Side-chain swaps in a minibinder against phosphoglycerate mutase

The target was phosphoglycerate mutase: MRRVIVWRHGETAHNAGGVFQGQLDTELSERGHEQARRAARVLAGRGAQRLVSSDLRRARQTASELAAVSGLEVEPDERLREIHVGRWQGLTHAEVTSRYPQAQLALERGEDVVRGETGERLADVAARTLAAFEDVVAGLHEHGTAVLATHGLATRALVCAVVGLDVAQASQALVGLRNCHWADLVEHPTGWRLEKWNTGAPDADATGTIAHPVP

The starting minibinder was: NDEIAELVGFLARYASPDDVRRTGMTPEELAEWVADRAFLINGVDFNFDEEEFQEFADQLEELVR

Predicted structure:
Amino acid sequence: MRRVIVWRHGETAHNAGGVFQGQLDTELSERGHEQARRAARVLAGRGAQRLVSSDLRRARQTASELAAVSGLEVEPDERLREIHVGRWQGLTHAEVTSRYPQAQLALERGEDVVRGETGERLADVAARTLAAFEDVVAGLHEHGTAVLATHGLATRALVCAVVGLDVAQASQALVGLRNCHWADLVEHPTGWRLEKWNTGAPDADATGTIAHPVP
Amino acid sequence: NDEIAELVGFLARYASPDDVRRTGMTPEELAEWVADRAFLINGVDFNFDEEEFQEFADQLEELVR
């Protein structure tokens, strides 16, 4: 039974939050590196065969913490990137709401809108992340495990595509992944199953201290 | 803070004060929920430090009291 762990990158460097990052090549914060190290210690016990990462720095830096303790090589794959936000890149939420009020209303209703006129829909993210997932799985041994280091919306799009969930309904029913949290996908005879959602290292998010669980 | 005001306004579009009170959420739990919904809908991360996060939670508490 093969397994894929879909791992969201750690916290990014603190800046004027509320900016549409998309595929901006931002880096982990110091706290993001600590999150990644803690998650990596847990994930190292999973005996993964492969470690594949979005080629964006925040994901590679997260994956590098697992590589350091497991001896795995980080394999970059641009198909694992976060959603492309087009002309919204670098804008605040307020600026996008002001300039694109109909798109924001549509997103709030659960519609899958092309971001920033020239970016992606979640369906586009699902297609490219699923292709990457299928290529990685095809290279796994029987009972092999892969870790995919990727992004928050990319994880949701991929998981829903793999298990056959409607993304809009899943967004209503499932919380967002926290930074450095992961989802577990397992291969059953009738298809892939979501075994766990939003799993993290035990001591990062359990304290109730200000860890800023919002990514 | 403009980001805090944006998120407070976001809550008002999504849930009434009565809906929030029914859950029994603390202000901090509510702040986490609002920011998670904004991220899920818009893909925008709100990276608050400890002081900013507490300010956000306090404003939400005032909104729904």
């Amino acid at each position: 039974m093969r397994r894929v762990i879909v791992w969201r990158h750690g916290e990014t460097a603190h800046n004027a939050g509320g900016v549409f990052q998309g595929q901006l090549d931002t880096e982990l914060s110091e706290r993001g590196h600590e999150q990644a190290r803690r998650a990596a210690r847990v994930l190292a016990g999973r005996g993964a065969q492969r470690l594949v990462s979005s080629d964006l720095r925040r994901a590679r830096q997260t994956a590098s913490e697992l590589a350091a303790v497991s001896g795995l090589e980080v394999e970059p794959d641009e198909r694992l990137r976060e959603i492309h936000v087009g002309r919204w890149q670098g804008l605040t939420h307020a600026e996008v709401t002001s300039r694109y009020p109909q798109a924001q209303l549509a997103l709030e209703r659960g519609e899958d809108v092309v971001r920033g006129e020239t970016g992606e829909r979640l369906a586009d993210v699902a297609a490219r992340t699923l292709a990457a997932f299928e290529d990685v799985v095809a290279g796994l041994h029987e009972h092999g495990t892969a870790v995919l280091a990727t992004h928050g919306l990319a994880t949701r799009a991929l998981v829903c595509a793999v298990v056959g969930l409607d993304v809009a309904q899943a967004s209503q029913a499932l919380v967002g992944l926290r930074n450095c949290h992961w989802a577990d996908l397992v291969e059953h005879p009738t298809g892939w199953r979501l075994e766990k959602w939003n799993t993290g290292a035990p001591d990062a998010d359990a304290t109730g201290t200000i860890a800023h669980p919002v990514p | 803070n403009d980001e805090i005001a944006e998120l407070v306004g976001f809550l008002a579009r999504y849930a009434s004060p009565d809906d929030v009170r029914r859950t029994g959420m603390t202000p901090e739990e509510l702040a986490e929920w609002v920011a998670d919904r904004a991220f899920l809908i818009n893909g925008v991360d709100f990276n608050f430090d400890e002081e900013e996060f507490q300010e956000f939670a306090d404003q939400l508490e005032e909104l729904v009291r």

All structures and binding effects here are model predictions, and experiments might show something different.

The first candidate put arginine in place of the binder's Asp36, in helix 3, and predicted affinity decreased. Aspartate had hydrogen-bonded to the backbone of target Gly176. The variant could not be placed reliably on the target, so its contacts were unknown, but a long, positive side chain seemed a poor substitute for a short hydrogen-bond acceptor. The starting design remained the running best.

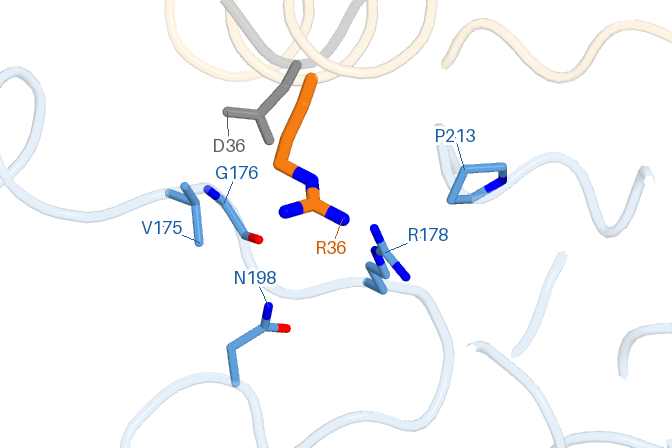
Arginine (orange) in place of binder Asp36 (gray), overlaid on the earlier pose, with target residues including Val175, Gly176 and Arg178 in blue. Only one of the repeated predictions is pictured each time, with dashes for its possible hydrogen bonds; the description keeps to bonds found in a majority of the models.

With asparagine in place of Leu40, also in helix 3, the modelled interaction got much stronger. Leucine had rested against target Arg156 and Gly176. Asparagine hydrogen-bonded to Arg156 through both backbone and side chain, and to the target backbone at Ser171, Leu174 and Gly176. A small amide apparently satisfied polar groups that a hydrocarbon could only cover. Elsewhere, binder Glu3 gained packing on target Ala94 and binder Phe39 on Gly176, while binder Glu32 lost its salt bridge to target Arg178. This candidate became the running best.

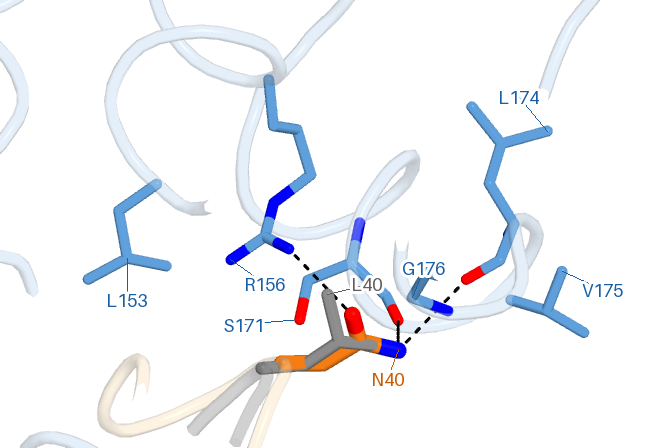
Asparagine in place of binder Leu40, beside target Arg156, Ser171, Leu174 and Gly176.

Glutamine in place of Asn40, together with tyrosine in place of the loop residue Phe46, was computed to be unfavorable. Glutamine kept the bonds to target Arg156 but lost those to the target backbone, perhaps because its amide reached too far. Tyrosine touched only target Gly18, whereas phenylalanine had also met Gly17 and His93. The binder shifted as well, and its Glu3 let go of target Thr92 and Ala94. Neither swap could be blamed alone, and neither was kept.

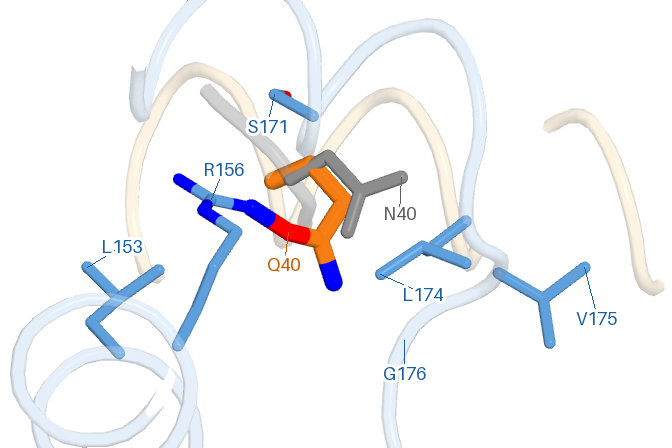
Glutamine in place of binder Asn40, with target Arg156, Ser171, Leu174 and Gly176.

Predicted affinity decreased sharply with tryptophan in place of Val44, in the binder's loop. Valine had nestled against target Gly18, Val19 and Phe20. No dependable binding arrangement emerged for the variant, and a likely reading was that the indole ring was too large for a spot that suited a compact branched group. Valine stayed.

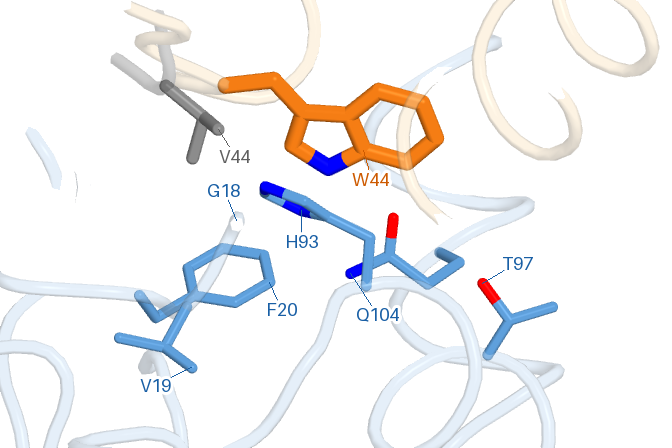
Tryptophan in place of binder Val44, near target Gly18, Val19 and Phe20.

Leucine in place of Phe39, in helix 3, made the modelled interaction much weaker. The ring had lain against target Arg8, Gly152 and Gly176, while leucine only grazed Arg8, Leu153 and Leu177. The binder moved, and its Glu3 lost contact with target Thr92 and Ala94. Hydrophobicity alone did not seem enough here without the reach and flat face of the ring, so phenylalanine was retained.

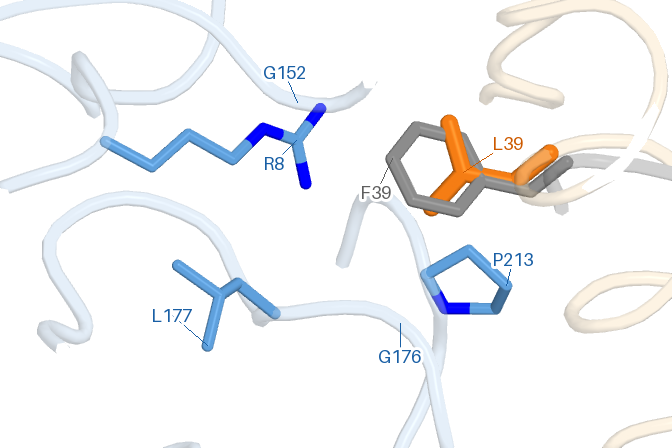
Leucine in place of binder Phe39, among target Arg8, Gly152, Gly176 and Leu177.

The next candidate, alanine in place of the loop residue Gly43, was computed to be strongly unfavorable. Glycine had hardly reached target Leu153, and alanine packed against it, so the contacts did not explain the loss. Possibly the turn out of helix 3 needed a backbone shape that glycine adopts more easily. The swap was dropped.

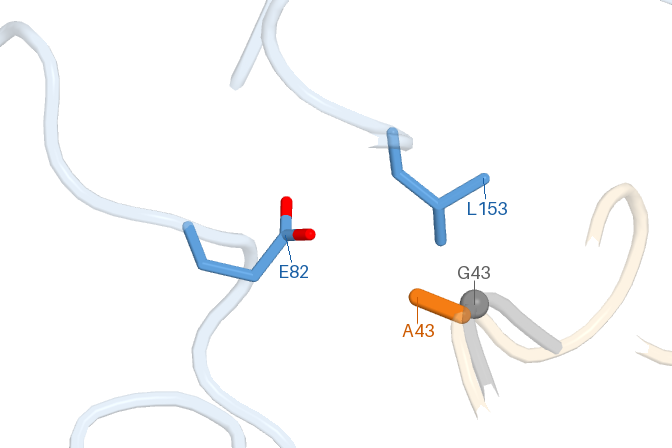
Alanine in place of binder Gly43, with target Glu82 and Leu153.

With phenylalanine in place of Arg37, in helix 3, predicted affinity decreased. Arginine had hydrogen-bonded to the backbone of target Ser171, and the ring found no lasting partner. The cost may have come from leaving a bulky nonpolar group at a polar site with nothing to offset the lost bond. The running best kept arginine.

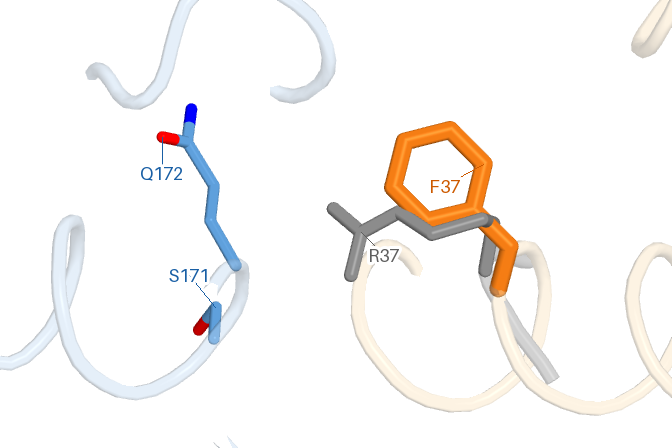
Phenylalanine in place of binder Arg37, next to target Ser171 and Gln172.

The modelled interaction got weaker with leucine in place of Glu3, in helix 1. Glutamate had lain along target Thr92 and Ala94, hydrogen-bonding to the threonine and to the alanine's backbone. Leucine leaned on target Gly18 instead. Its side chain cannot accept hydrogen bonds, which this start of a target helix appeared to reward. Glutamate was kept.

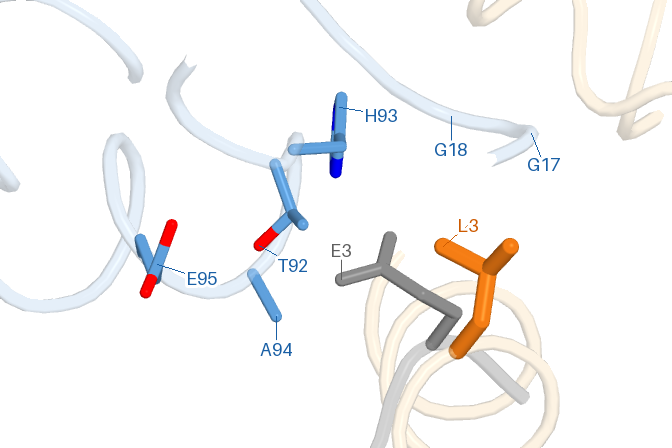
Leucine in place of binder Glu3, with target Gly18, Thr92 and Ala94.

Glycine in place of Phe48, in the binder's loop, brought a large decrease in predicted affinity. Phenylalanine had only brushed target Pro215, and glycine made no consistent contact. However, binder Phe46 also came away from target Gly18, and binder Glu3 from target Ala94. The ring may therefore have mattered mainly by holding the binder in shape. The candidate was set aside.

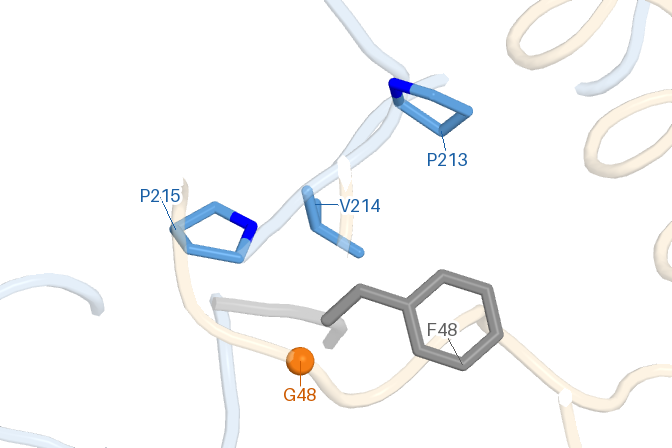
Glycine in place of binder Phe48, near target Pro213, Val214 and Pro215.

Arginine in place of Glu50, in helix 4, was computed to be highly unfavorable. Glutamate had sat against target Pro215, and the variant's position on the target was too uncertain to read. That modest contact did not account for so large an effect, though the charge reversal may have contributed. The running best was unchanged.

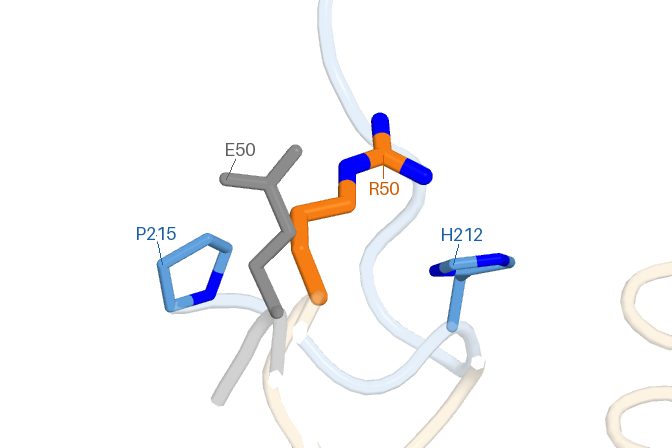
Arginine in place of binder Glu50, overlaid on the earlier pose, with target His212 and Pro215.

Further along helix 4, aspartate in place of Phe53 left the modelled interaction far weaker. The ring had packed against target His212, whereas aspartate held on to nothing on the target, and binder Glu3 lost its contacts with target Ala94. A short, charged group probably could not supply the ring's packing, at the interface or within the binder. Phenylalanine stayed.

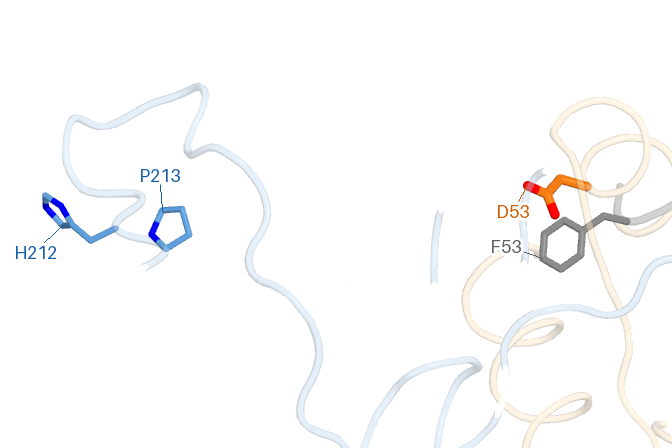
Aspartate in place of binder Phe53, beside target His212 and Pro213.

Another candidate combined methionine in place of Asp2, in helix 1, with tyrosine in place of Ile41, in helix 3, and predicted affinity decreased steeply. Aspartate had made only glancing contact with target Ala94, while isoleucine had rested on target Leu107 and Glu108. The variant gave no trustworthy complex. Crowding by tyrosine was plausible, but the swaps were not tried separately, and both were discarded.

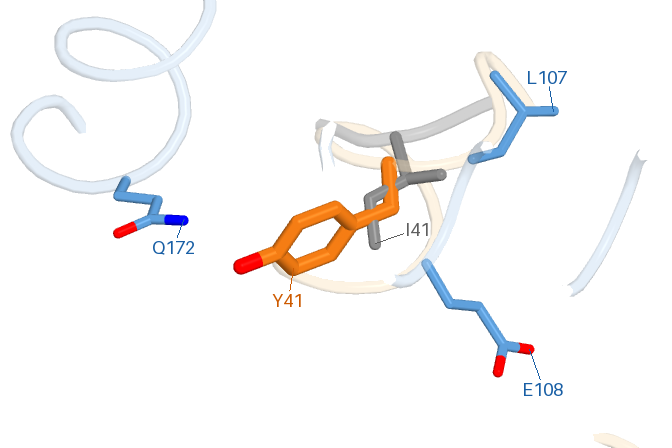
Tyrosine in place of binder Ile41, with target Leu107, Glu108 and Gln172.

With serine in place of Glu6, in helix 1, predicted affinity increased. Glutamate had stretched across target His93, Ala94 and Thr97, hydrogen-bonding to Thr97. Serine stayed against Ala94 and hydrogen-bonded to His93, which lost its bond to binder Asn42. A short hydroxyl side chain may have fitted this close approach of helices better than a long, charged one. The running best now carried Ser6 and Asn40.

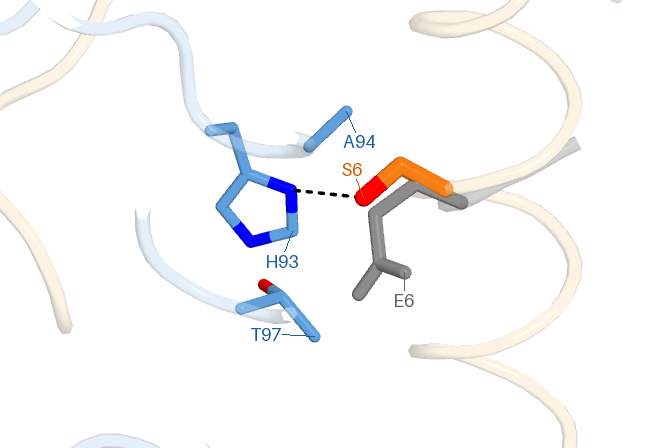
Serine in place of binder Glu6, facing target His93, Ala94 and Thr97.

Leucine in place of Ala35 and phenylalanine in place of Asn42, both in helix 3, were together computed to be favorable. Position 35 made no sustained target contact before or after. Asn42 had touched target Phe20 and hydrogen-bonded to Gln104, whereas the new ring settled among target Phe20, His93, Gln104, Leu107 and Glu108. Meanwhile, binder Asn40 lost its bonds to the backbone of target Ser171 and Leu174, and binder Ile41 came off Glu108. The broader packing plausibly outweighed these losses, although Leu35 could have helped from within the binder. Both swaps joined the running best.

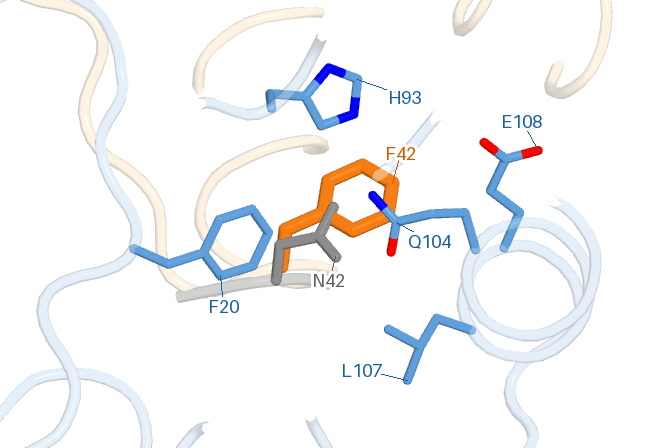
Phenylalanine in place of binder Asn42, among target Phe20, His93, Gln104, Leu107 and Glu108.

Isoleucine in place of Tyr14, in helix 1, left predicted affinity about the same. Tyrosine's hydrogen bond to target Gln172 gave way to packing on target Glu108. Binder Arg13 also gained packing on Glu108 and binder Arg37 on Gln172, and binder Asn40 recovered its bond to the backbone of target Ser171. The gains and the loss seemed to cancel, and tyrosine was kept.

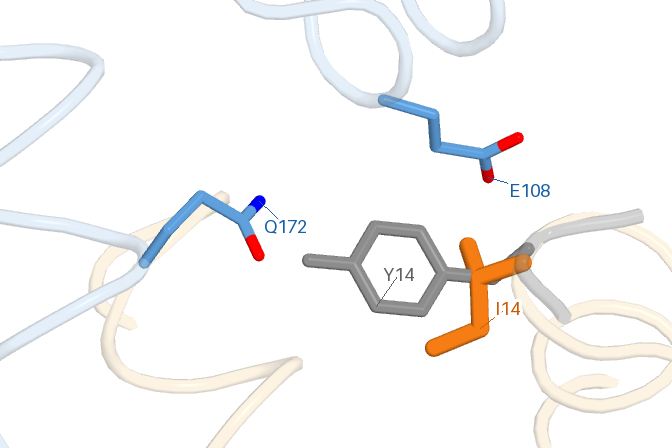
Isoleucine in place of binder Tyr14, with target Glu108 and Gln172.

The modelled interaction was essentially unchanged with threonine in place of Arg37. In the running best, arginine bonded to the backbone of target Ser171 and Leu174. Threonine had no persistent target contact, but binder Asn40 picked up bonds to those same residues, which may have compensated. Binder Tyr14 gained packing on target Glu108, while binder Phe53 left target Pro213. The swap was not carried forward.

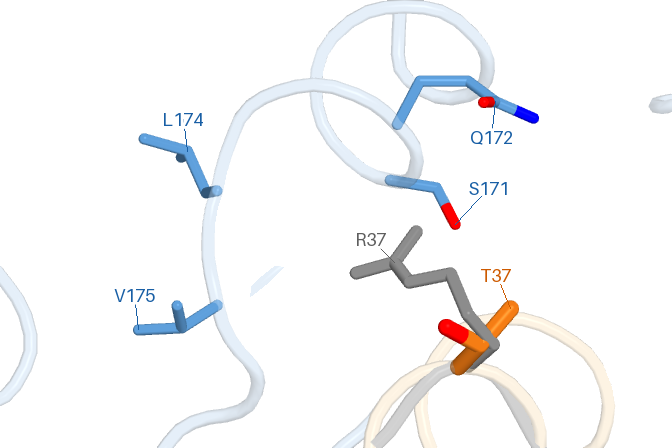
Threonine in place of binder Arg37, near target Ser171, Gln172 and Leu174.

Glutamine in place of Arg37 was computed to be roughly neutral. It lost arginine's hydrogen bonds and only skimmed target Ser171 and Gln172, and binder Asn40 again took over at the backbone of Ser171 and Leu174. Binder Tyr14 traded its bond to Gln172 for packing on target Glu108, and binder Phe53 lost target Pro213. Position 37 thus seemed to tolerate smaller polar residues, although phenylalanine had been tried in an earlier design and was not directly comparable. Arginine stayed.

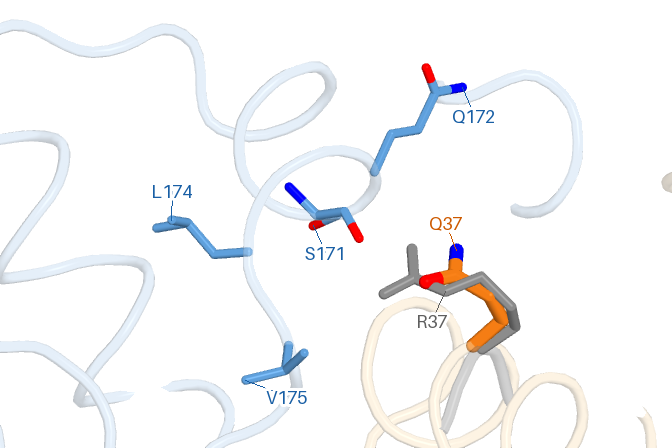
Glutamine in place of binder Arg37, alongside target Ser171, Gln172 and Leu174.

The best design overall carried Ser6, Leu35, Asn40 and Phe42, and its modelled interaction was much stronger than that of the start, with a confidently predicted interface. Its sequence was: NDEIASLVGFLARYASPDDVRRTGMTPEELAEWVLDRAFNIFGVDFNFDEEEFQEFADQLEELVR

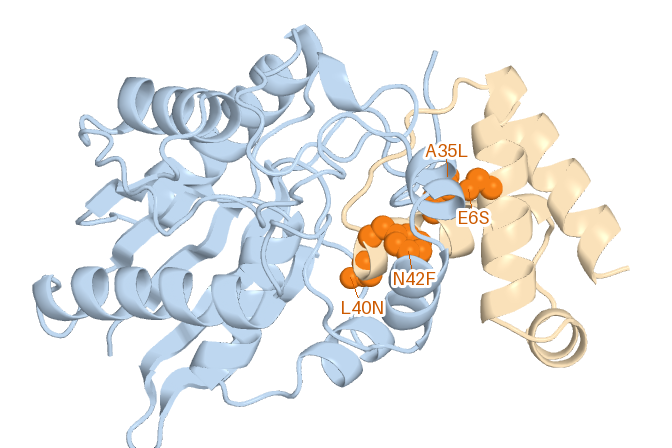
The whole final complex, with the target in pale blue, the binder in pale orange and the side chains that differ from the start as orange spheres.

Against this target, the predictions favored an interface built on the binder's helix 3 and the loop after it. They preferred an aromatic ring at position 39, against target Arg8, Gly152 and Gly176, and a short amide at 40, near target Arg156. Asparagine there gave the largest predicted gain, although only its backbone bond to Arg156 remained evident in the final complex. Phenylalanine at 42, tried only together with Leu35, suited the patch around target Phe20, His93 and Leu107. Aspartate was favored at 36 for the backbone of target Gly176, as were glycine at 43 and a compact hydrophobic residue at 44. Salt bridges from binder Asp45 to target Arg8 and from binder Arg13 to target Glu108 appeared in both the starting and final designs but were never tested.

In helix 1, the predictions favored polar partners for target Thr92, His93 and Ala94, with glutamate at binder position 3 and a small hydroxyl at 6. They also favored keeping the binder's Phe48 and Phe53, despite their sparse target contacts. There was more freedom at 14, which accepted isoleucine, and at 37, which accepted threonine or glutamine. The changes computed to be unfavorable, and so the ones to avoid, included reversing the charge at 36 or 50, adding bulk at 43 or 44, putting a nonpolar side chain at 3 or 37, and removing the ring at 39, 48 or 53.